# Substitutions in a nanobody against a DUF2158 protein

The target, a DUF2158 domain-containing protein from Paracoccaceae: MAQIVGKDLVMRRHGMTVHLRYDVDGTVEVKAPLLDGVGRWVLVGDSLCMTLTEGPRRGETCHVFEDIGGGGYKNSEGQILRQR

The starting nanobody: DVQLVESGGGSVQAGGSLRLSCAASGKTSGIEIMGWFRQAPGKEREGVAAGNRRRPSTYYADSVKGRFTVSLDNAENTVYLQMNSLKPEDTALYYCAAVDPRFTTASGFDDYDYWGQGTQVTVSS

Structure prediction before any mutation:
Amino acid sequence: MAQIVGKDLVMRRHGMTVHLRYDVDGTVEVKAPLLDGVGRWVLVGDSLCMTLTEGPRRGETCHVFEDIGGGGYKNSEGQILRQR
Amino acid sequence: DVQLVESGGGSVQAGGSLRLSCAASGKTSGIEIMGWFRQAPGKEREGVAAGNRRRPSTYYADSVKGRFTVSLDNAENTVYLQMNSLKPEDTALYYCAAVDPRFTTASGFDDYDYWGQGTQVTVSS
């Protein structure tokens, strides 16, 4: 969803906070405790697909984001992210 | 699949040292990152230290830099945490965690794939 682009999104996993940012220039940044990553993203249909080029993760990850109001978004795996 | 088992926790006076161990078993050949997390009562879980099995990269939380050292024994599929100059605020349940970067997680965000059940560290004044 293009409306999440340029926003600093936050979600919780395993009791920890994960930050995610899809930037307008096609870059993506993931900040997770001890697992920071940087990469590229593209829009495929309704899906934002990222490939991390720096950090430990490999492979492509694709999500559709639903605006749920109040600065919140729900990804296609049911995870809730909030703008912060 | 992978199982992580922590050991080495216990009670120690402030200024003391402990060494935690976490042994991985099962399909461990793809694990690249092993690390340590902790959670104190009433606080959120936080990252402590992590190492990479294929690169000389290590990572530490600011609160433990200079006091804690993470190391890996790839032959034994084990990660260690040497904790020196322990403080009461280091008291927590310490968890081992691991990443196999070949897996695409269902969540689609970076996180650790495997978690241990934790080992308690208690530091008294």

The target site combines nonpolar strand residues (M11, M16, V18, V30, L35, M50, L52) with arginines in a strand (R12, R13) and a loop (R57, R58). The nanobody meets it mainly through CDR3 and its framework.

All structures and outcomes here are computed predictions, not measurements. Numbering is sequential along each chain, and residues are the nanobody's unless marked as the target's. Each variant is made from the incumbent, the best design so far.

## P101Y + F109L

What happens when CDR3 gains one aromatic ring and gives up another?

Result: The variant is expected to be a weaker binder. In the incumbent, P101 forms a backbone hydrogen bond with target R58, and F109 rests against target M50. The variant cannot be placed reliably, so the cause is unclear.

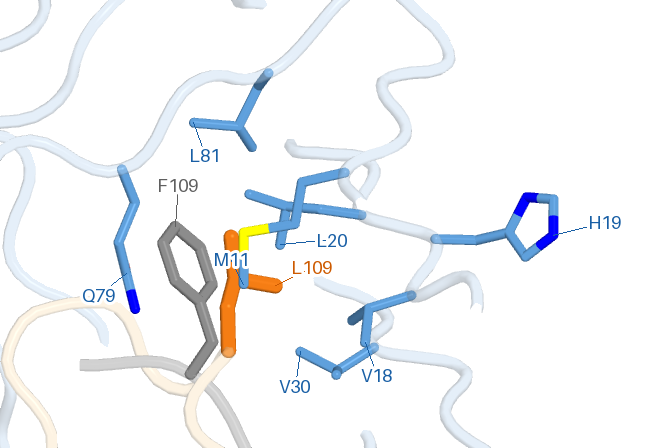
F109L near target V18, L20 and V30, with the old side chain gray, the new orange and target residues blue. These views use one predicted model apiece and draw its polar contacts as dashes; the text goes by what most predictions agree on, which may be fewer bonds.

## E32T + R55W + F103Y + F109I

How do substitutions across all three CDRs fare?

Result: The predicted effect is negative. R55W removes a positive charge near target R58, while F109I replaces the ring touching target M50. Without a dependable pose, contacts cannot explain the loss.

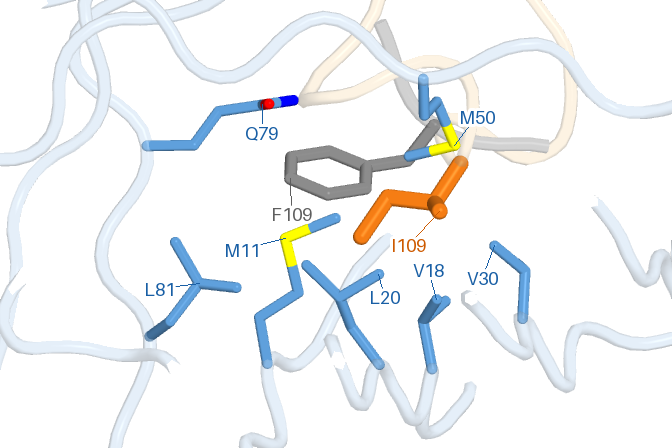
F109I near target V18, V30 and M50.

## P101I + F109P + D110Y + D111K

What follows from moving a CDR3 proline and replacing two aspartates?

Result: The variant comes out about level in the prediction. P109 extends packing from target M50 to target L52, R57 and T61, and Y110 covers target M11, R13, V18 and V30. Losing D111's salt bridge to target R13 and P101's backbone bond may offset these gains. The starting design stays.

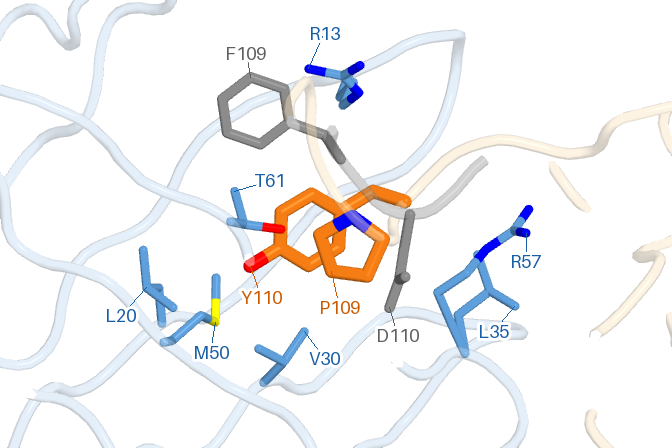
F109P + D110Y near target R13, V30 and M50, with the old binder overlaid on the new pose.

## S107T + Y112F

Does adding a methyl and removing a hydroxyl in CDR3 matter?

Result: The pair is computed to be unfavorable. The original S107 hydrogen-bonds to target R13, and Y112 lies against target L35. The new pose is too uncertain to show why.

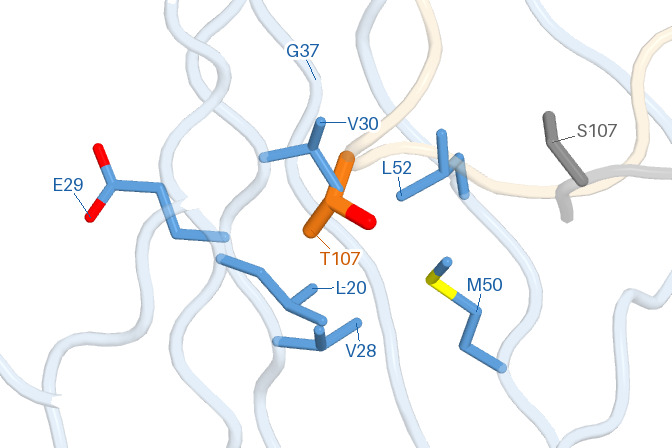
S107T overlaid on the earlier pose, near target L20, V30 and M50.

## T105M + S107G + F109V + D110L

What do three aliphatic side chains and a glycine do in CDR3?

Result: This variant is expected to be a much stronger binder and becomes the incumbent. Where T105 has no steady contact, M105 packs against target M50, L52, R57 and T61. G107 trades serine's bond to target R13 for backbone bonds to target E77 and Q79.

Position 109 moves from target M50 to target M11, R13 and V18. L110 replaces a barely engaged aspartate and meets target V30, K31, L35, D36 and P56. Better coverage of nonpolar surface probably helps, though no substitution can be credited alone.

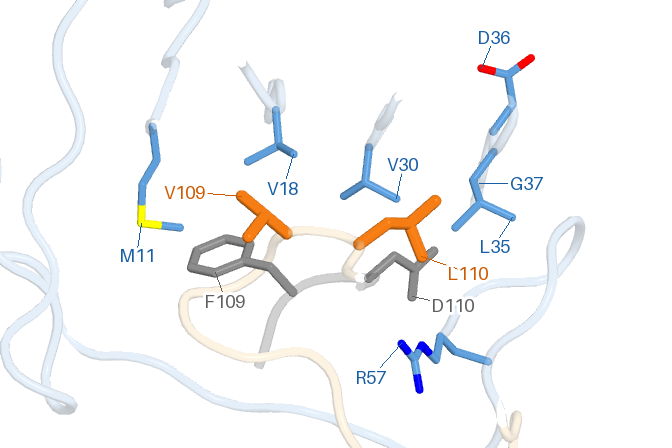
D110L + F109V near target M11, V18, V30 and L35.

## N52D + A106S

What comes of an acid in CDR2 and a hydroxyl in CDR3?

Result: The predicted effect is strongly negative. Position 52 has no steady contact either way, and S106 only grazes target E77. L110 shifts from target P56 to R57, but such small changes hardly explain the loss.

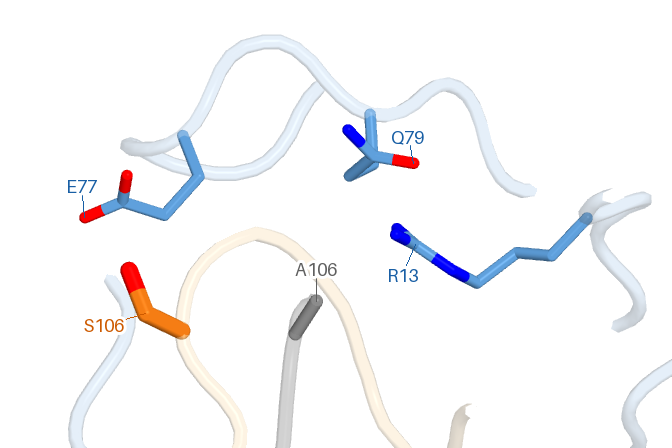
A106S near target R13, E77 and Q79.

## I33Y + T104L + L110W + D111Q

How do larger side chains fare in CDR1 and CDR3?

Result: They come out far behind in the prediction, with no reliable pose. Tryptophan may crowd the space L110 fills, and glutamine cannot keep D111's salt bridge to target R13.

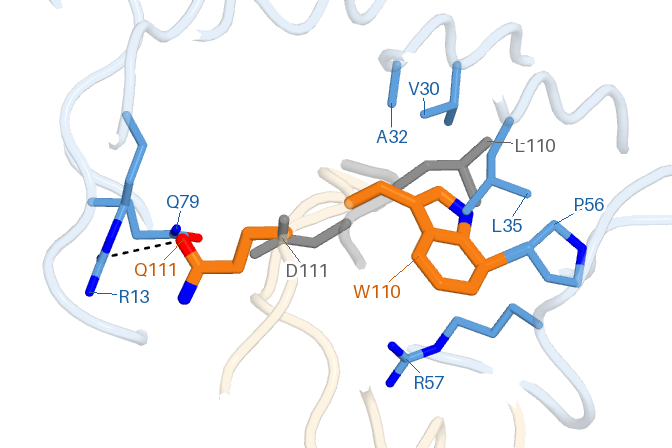
L110W + D111Q near target R13, V30, L35 and R57.

## A50L + P101D + R102K + T104N

What if a CDR2 leucine accompanies three polar CDR3 replacements?

Result: A much weaker binder is expected. N104 gains hydrogen bonds to target R57 and E60, but D101 lacks proline's backbone bond to target R58. The pose shifts, and framework E44 loses its salt bridge to target R12.

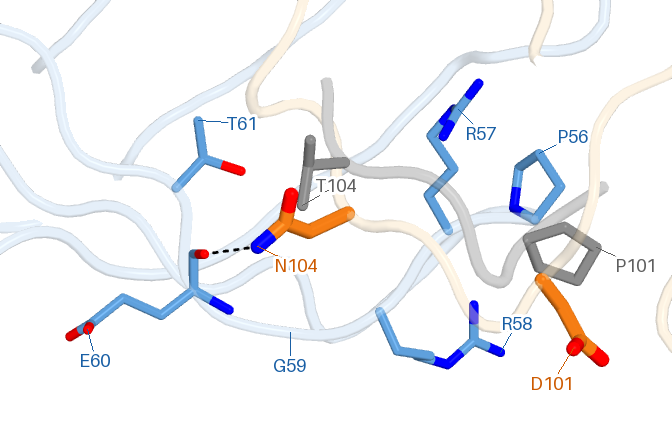
T104N + P101D near target R57, R58 and E60.

## D100Y + P101M + F103L + G107R

What does replacing these four CDR3 residues, including a proline and a glycine, do?

Result: The set is computed to be highly unfavorable. All four original residues make backbone hydrogen bonds, variously to target R57, R58, E77 and Q79. A changed loop shape could disrupt them, but no trustworthy pose confirms this.

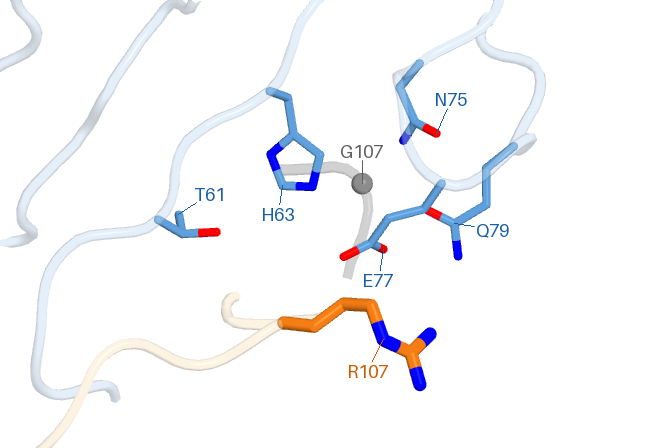
G107R overlaid on the earlier pose, near target H63, E77 and Q79.

## F103V + A106S

How does a smaller residue at 103 combine with serine in CDR3?

Result: The pair falls far behind in the prediction. The pose shifts, and backbone bonds from 103 to target R57 and from P101 to target R58 disappear. S106 merely brushes target E77. The phenyl ring may help shape the loop.

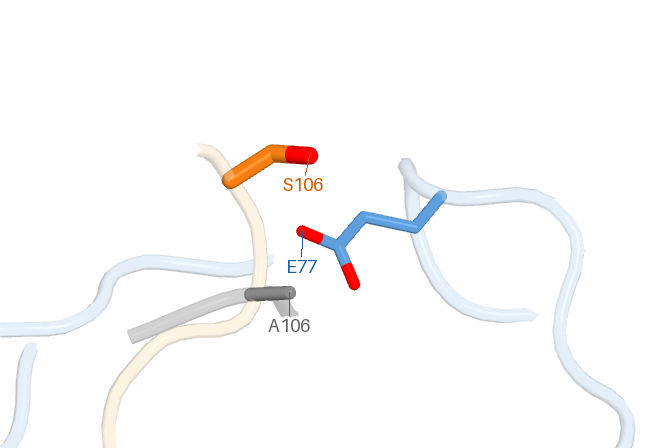
A106S near target E77, with the old binder overlaid on the new pose.

## A50T + Y59W + F103Y + M105R

What happens when two CDR2 substitutions join a more polar CDR3?

Result: The predicted effect is sharply negative. W59 gains packing against target P33 and L34, and Y103 keeps its backbone bond. In the shifted pose, however, R105 loses methionine's packing, plausibly because a charge suits target M50 and L52 poorly.

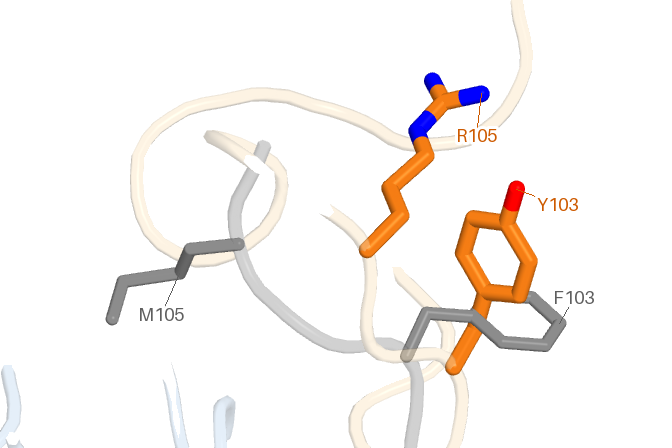
M105R + F103Y, with the old binder overlaid on the new pose and no target residue near enough to draw.

## E32N + Y59R + Y112K + D113E

What does a more positive set of CDRs do?

Result: It is expected to make a much weaker binder. Incumbent E32 and D113 form salt bridges with target R58 and R57 respectively, while Y112 contacts target P33 and L35. Added positive charge may repel these arginines, although the pose is unresolved.

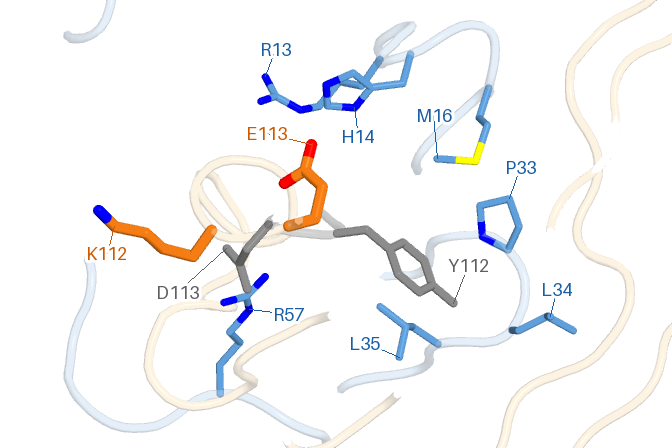
Y112K + D113E overlaid on the earlier pose, near target P33, L35 and R57.

## R102S + F103G + M105T + G107D

How does CDR3 respond to three smaller residues and an added acid?

Result: The variant comes out far behind in the prediction. G103 and T105 lose steady contact with the target. Position 107 exchanges backbone bonds to target E77 and Q79 for one to target H63, apparently too little compensation.

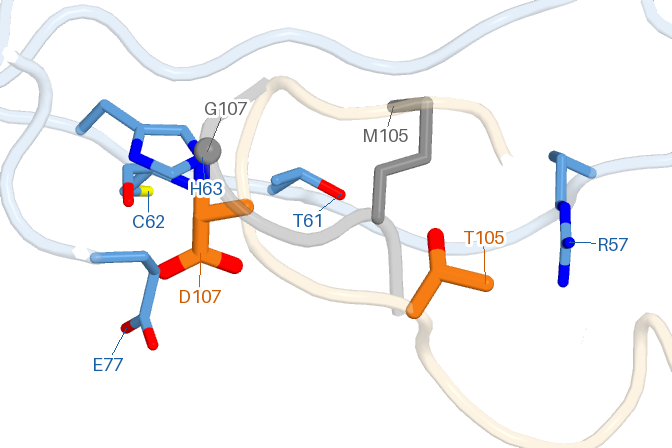
G107D + M105T near target R57, H63 and E77, with the old binder overlaid on the new pose.

## M105V + V109T

What do short, branched side chains do at these CDR3 positions?

Result: They are computed to be very unfavorable. V105 only skims target R57, suggesting that it lacks methionine's reach. The more polar T109 leaves target M11, R13 and V18 for target L52 and R57.

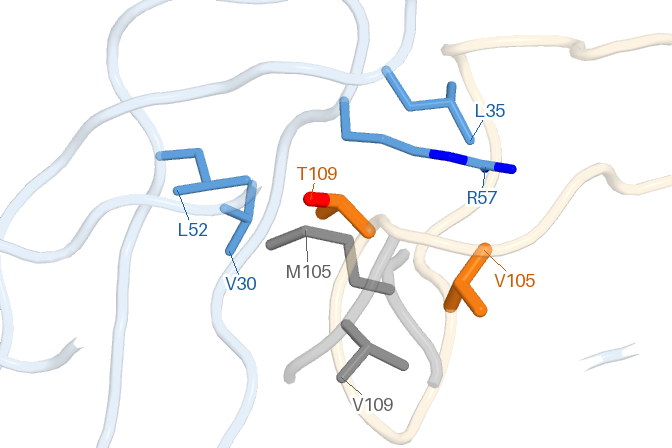
V109T + M105V near target L52 and R57, with the old binder overlaid on the new pose.

## D100E + P101Y + G107P + G108A

What if CDR3's glycine pair is replaced along with 100 and 101?

Result: The predicted effect is large and negative. Positions 100, 101 and 107 lose their backbone bonds, the pose shifts, and M105 leaves target M50, L52 and R57. The glycines may permit a turn that proline and alanine resist.

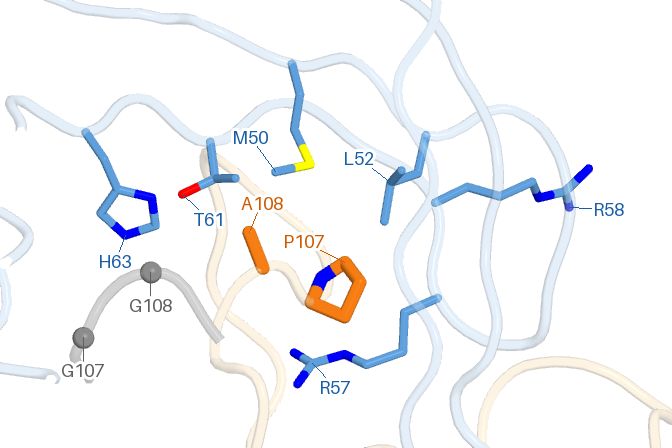
G107P + G108A near target R57, T61 and H63, with the old binder overlaid on the new pose.

## A106S + G107S

How do two neighboring serines fare in CDR3?

Result: This is expected to be a far weaker binder. S107 loses glycine's bonds to target E77 and Q79, and S106 makes little contact. D100 and P101 also lose their backbone bonds, suggesting a disturbance that spreads along the loop.

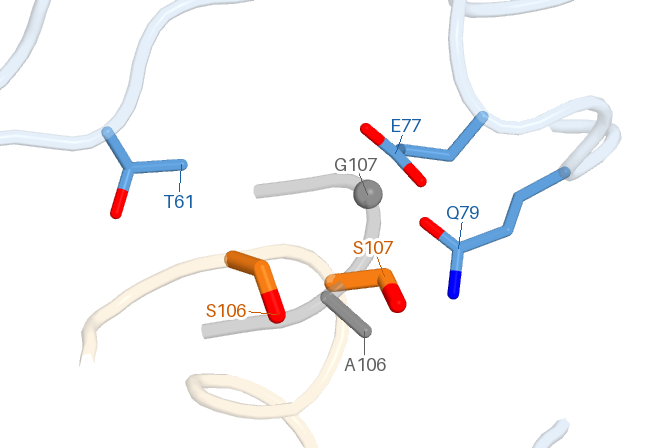
G107S + A106S near target T61, E77 and Q79, with the old binder overlaid on the new pose.

## T104P + A106S

How does serine at 106 combine with a nearby proline?

Result: The pair comes out ahead in the prediction and becomes the incumbent. Replacing a lightly engaged alanine, S106 makes a backbone hydrogen bond to target R13 and another hydrogen bond to target Q79. P104 only grazes target R57. Since the other A106S variants lack these bonds, proline may hold the serine in place, though neither substitution is tested alone.

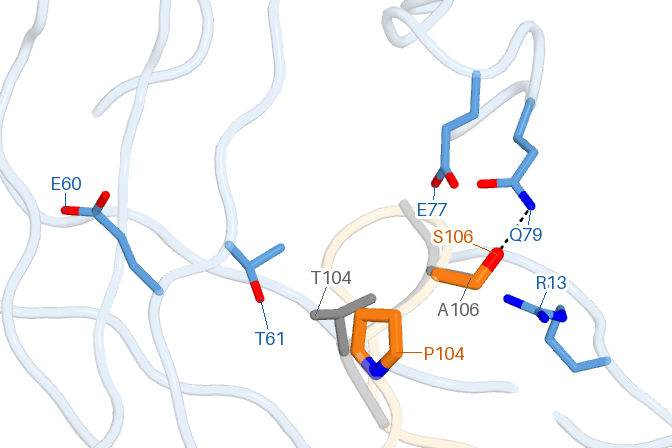
A106S + T104P near target R13, T61 and Q79.

## M105T + G107S + D111E + Y112F

What follows from two small polar residues and two conservative swaps in CDR3?

Result: The combination is computed to be strongly unfavorable. It alters residues that pack against target M50 (M105), bond to target E77 (G107), pair with target R13 (D111) and bond to target P33's backbone (Y112). No reliable pose shows which matters most.

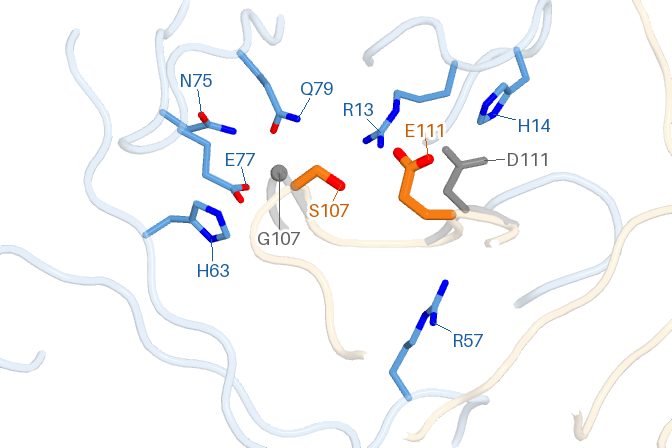
D111E + G107S overlaid on the earlier pose, near target R13, H14, E77 and Q79.

## The resulting design

The best design carries T104P + T105M + A106S + S107G + F109V + D110L. It is expected to be a much stronger binder than the start, with moderate confidence in its predicted interface.

Its sequence: DVQLVESGGGSVQAGGSLRLSCAASGKTSGIEIMGWFRQAPGKEREGVAAGNRRRPSTYYADSVKGRFTVSLDNAENTVYLQMNSLKPEDTALYYCAAVDPRFPMSGGVLDYDYWGQGTQVTVSS

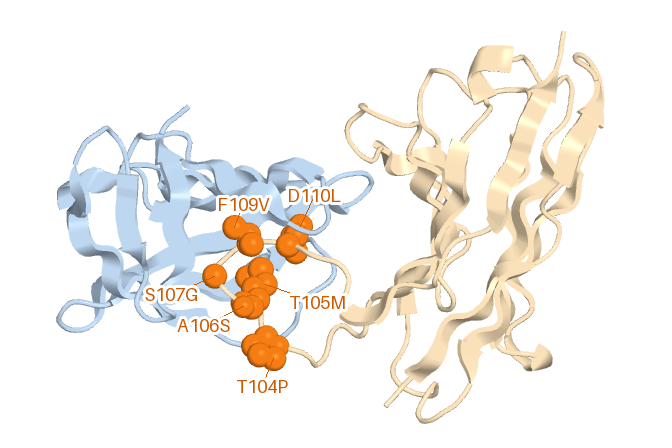
The final complex, with the target pale blue, the binder pale orange and side chains that differ from the start as orange spheres.

## What this target wants

The predictions favor aliphatic CDR3 side chains over the target's nonpolar strands: long M105 on target M50 and L52, compact V109 on target M11 and V18, and L110 on target V30 and L35. They also favor P104 together with S106, glycine at 107, and intact backbone bonds from D100, P101 and F103 to target R57 and R58.

Around this core, the favored model pairs acidic E32, E44, D111 and D113 with target R58, R12, R13 and R57 respectively. Aromatic F37 and W115 cover target M16, and Y112 covers target L35.

Variants with short or charged residues at 105, replacements for G107 or tryptophan at 110 fare poorly in the predictions, as does the one adding positive charge across all three CDRs. Because every variant combines substitutions, these preferences are firmer for the combinations than for any single residue.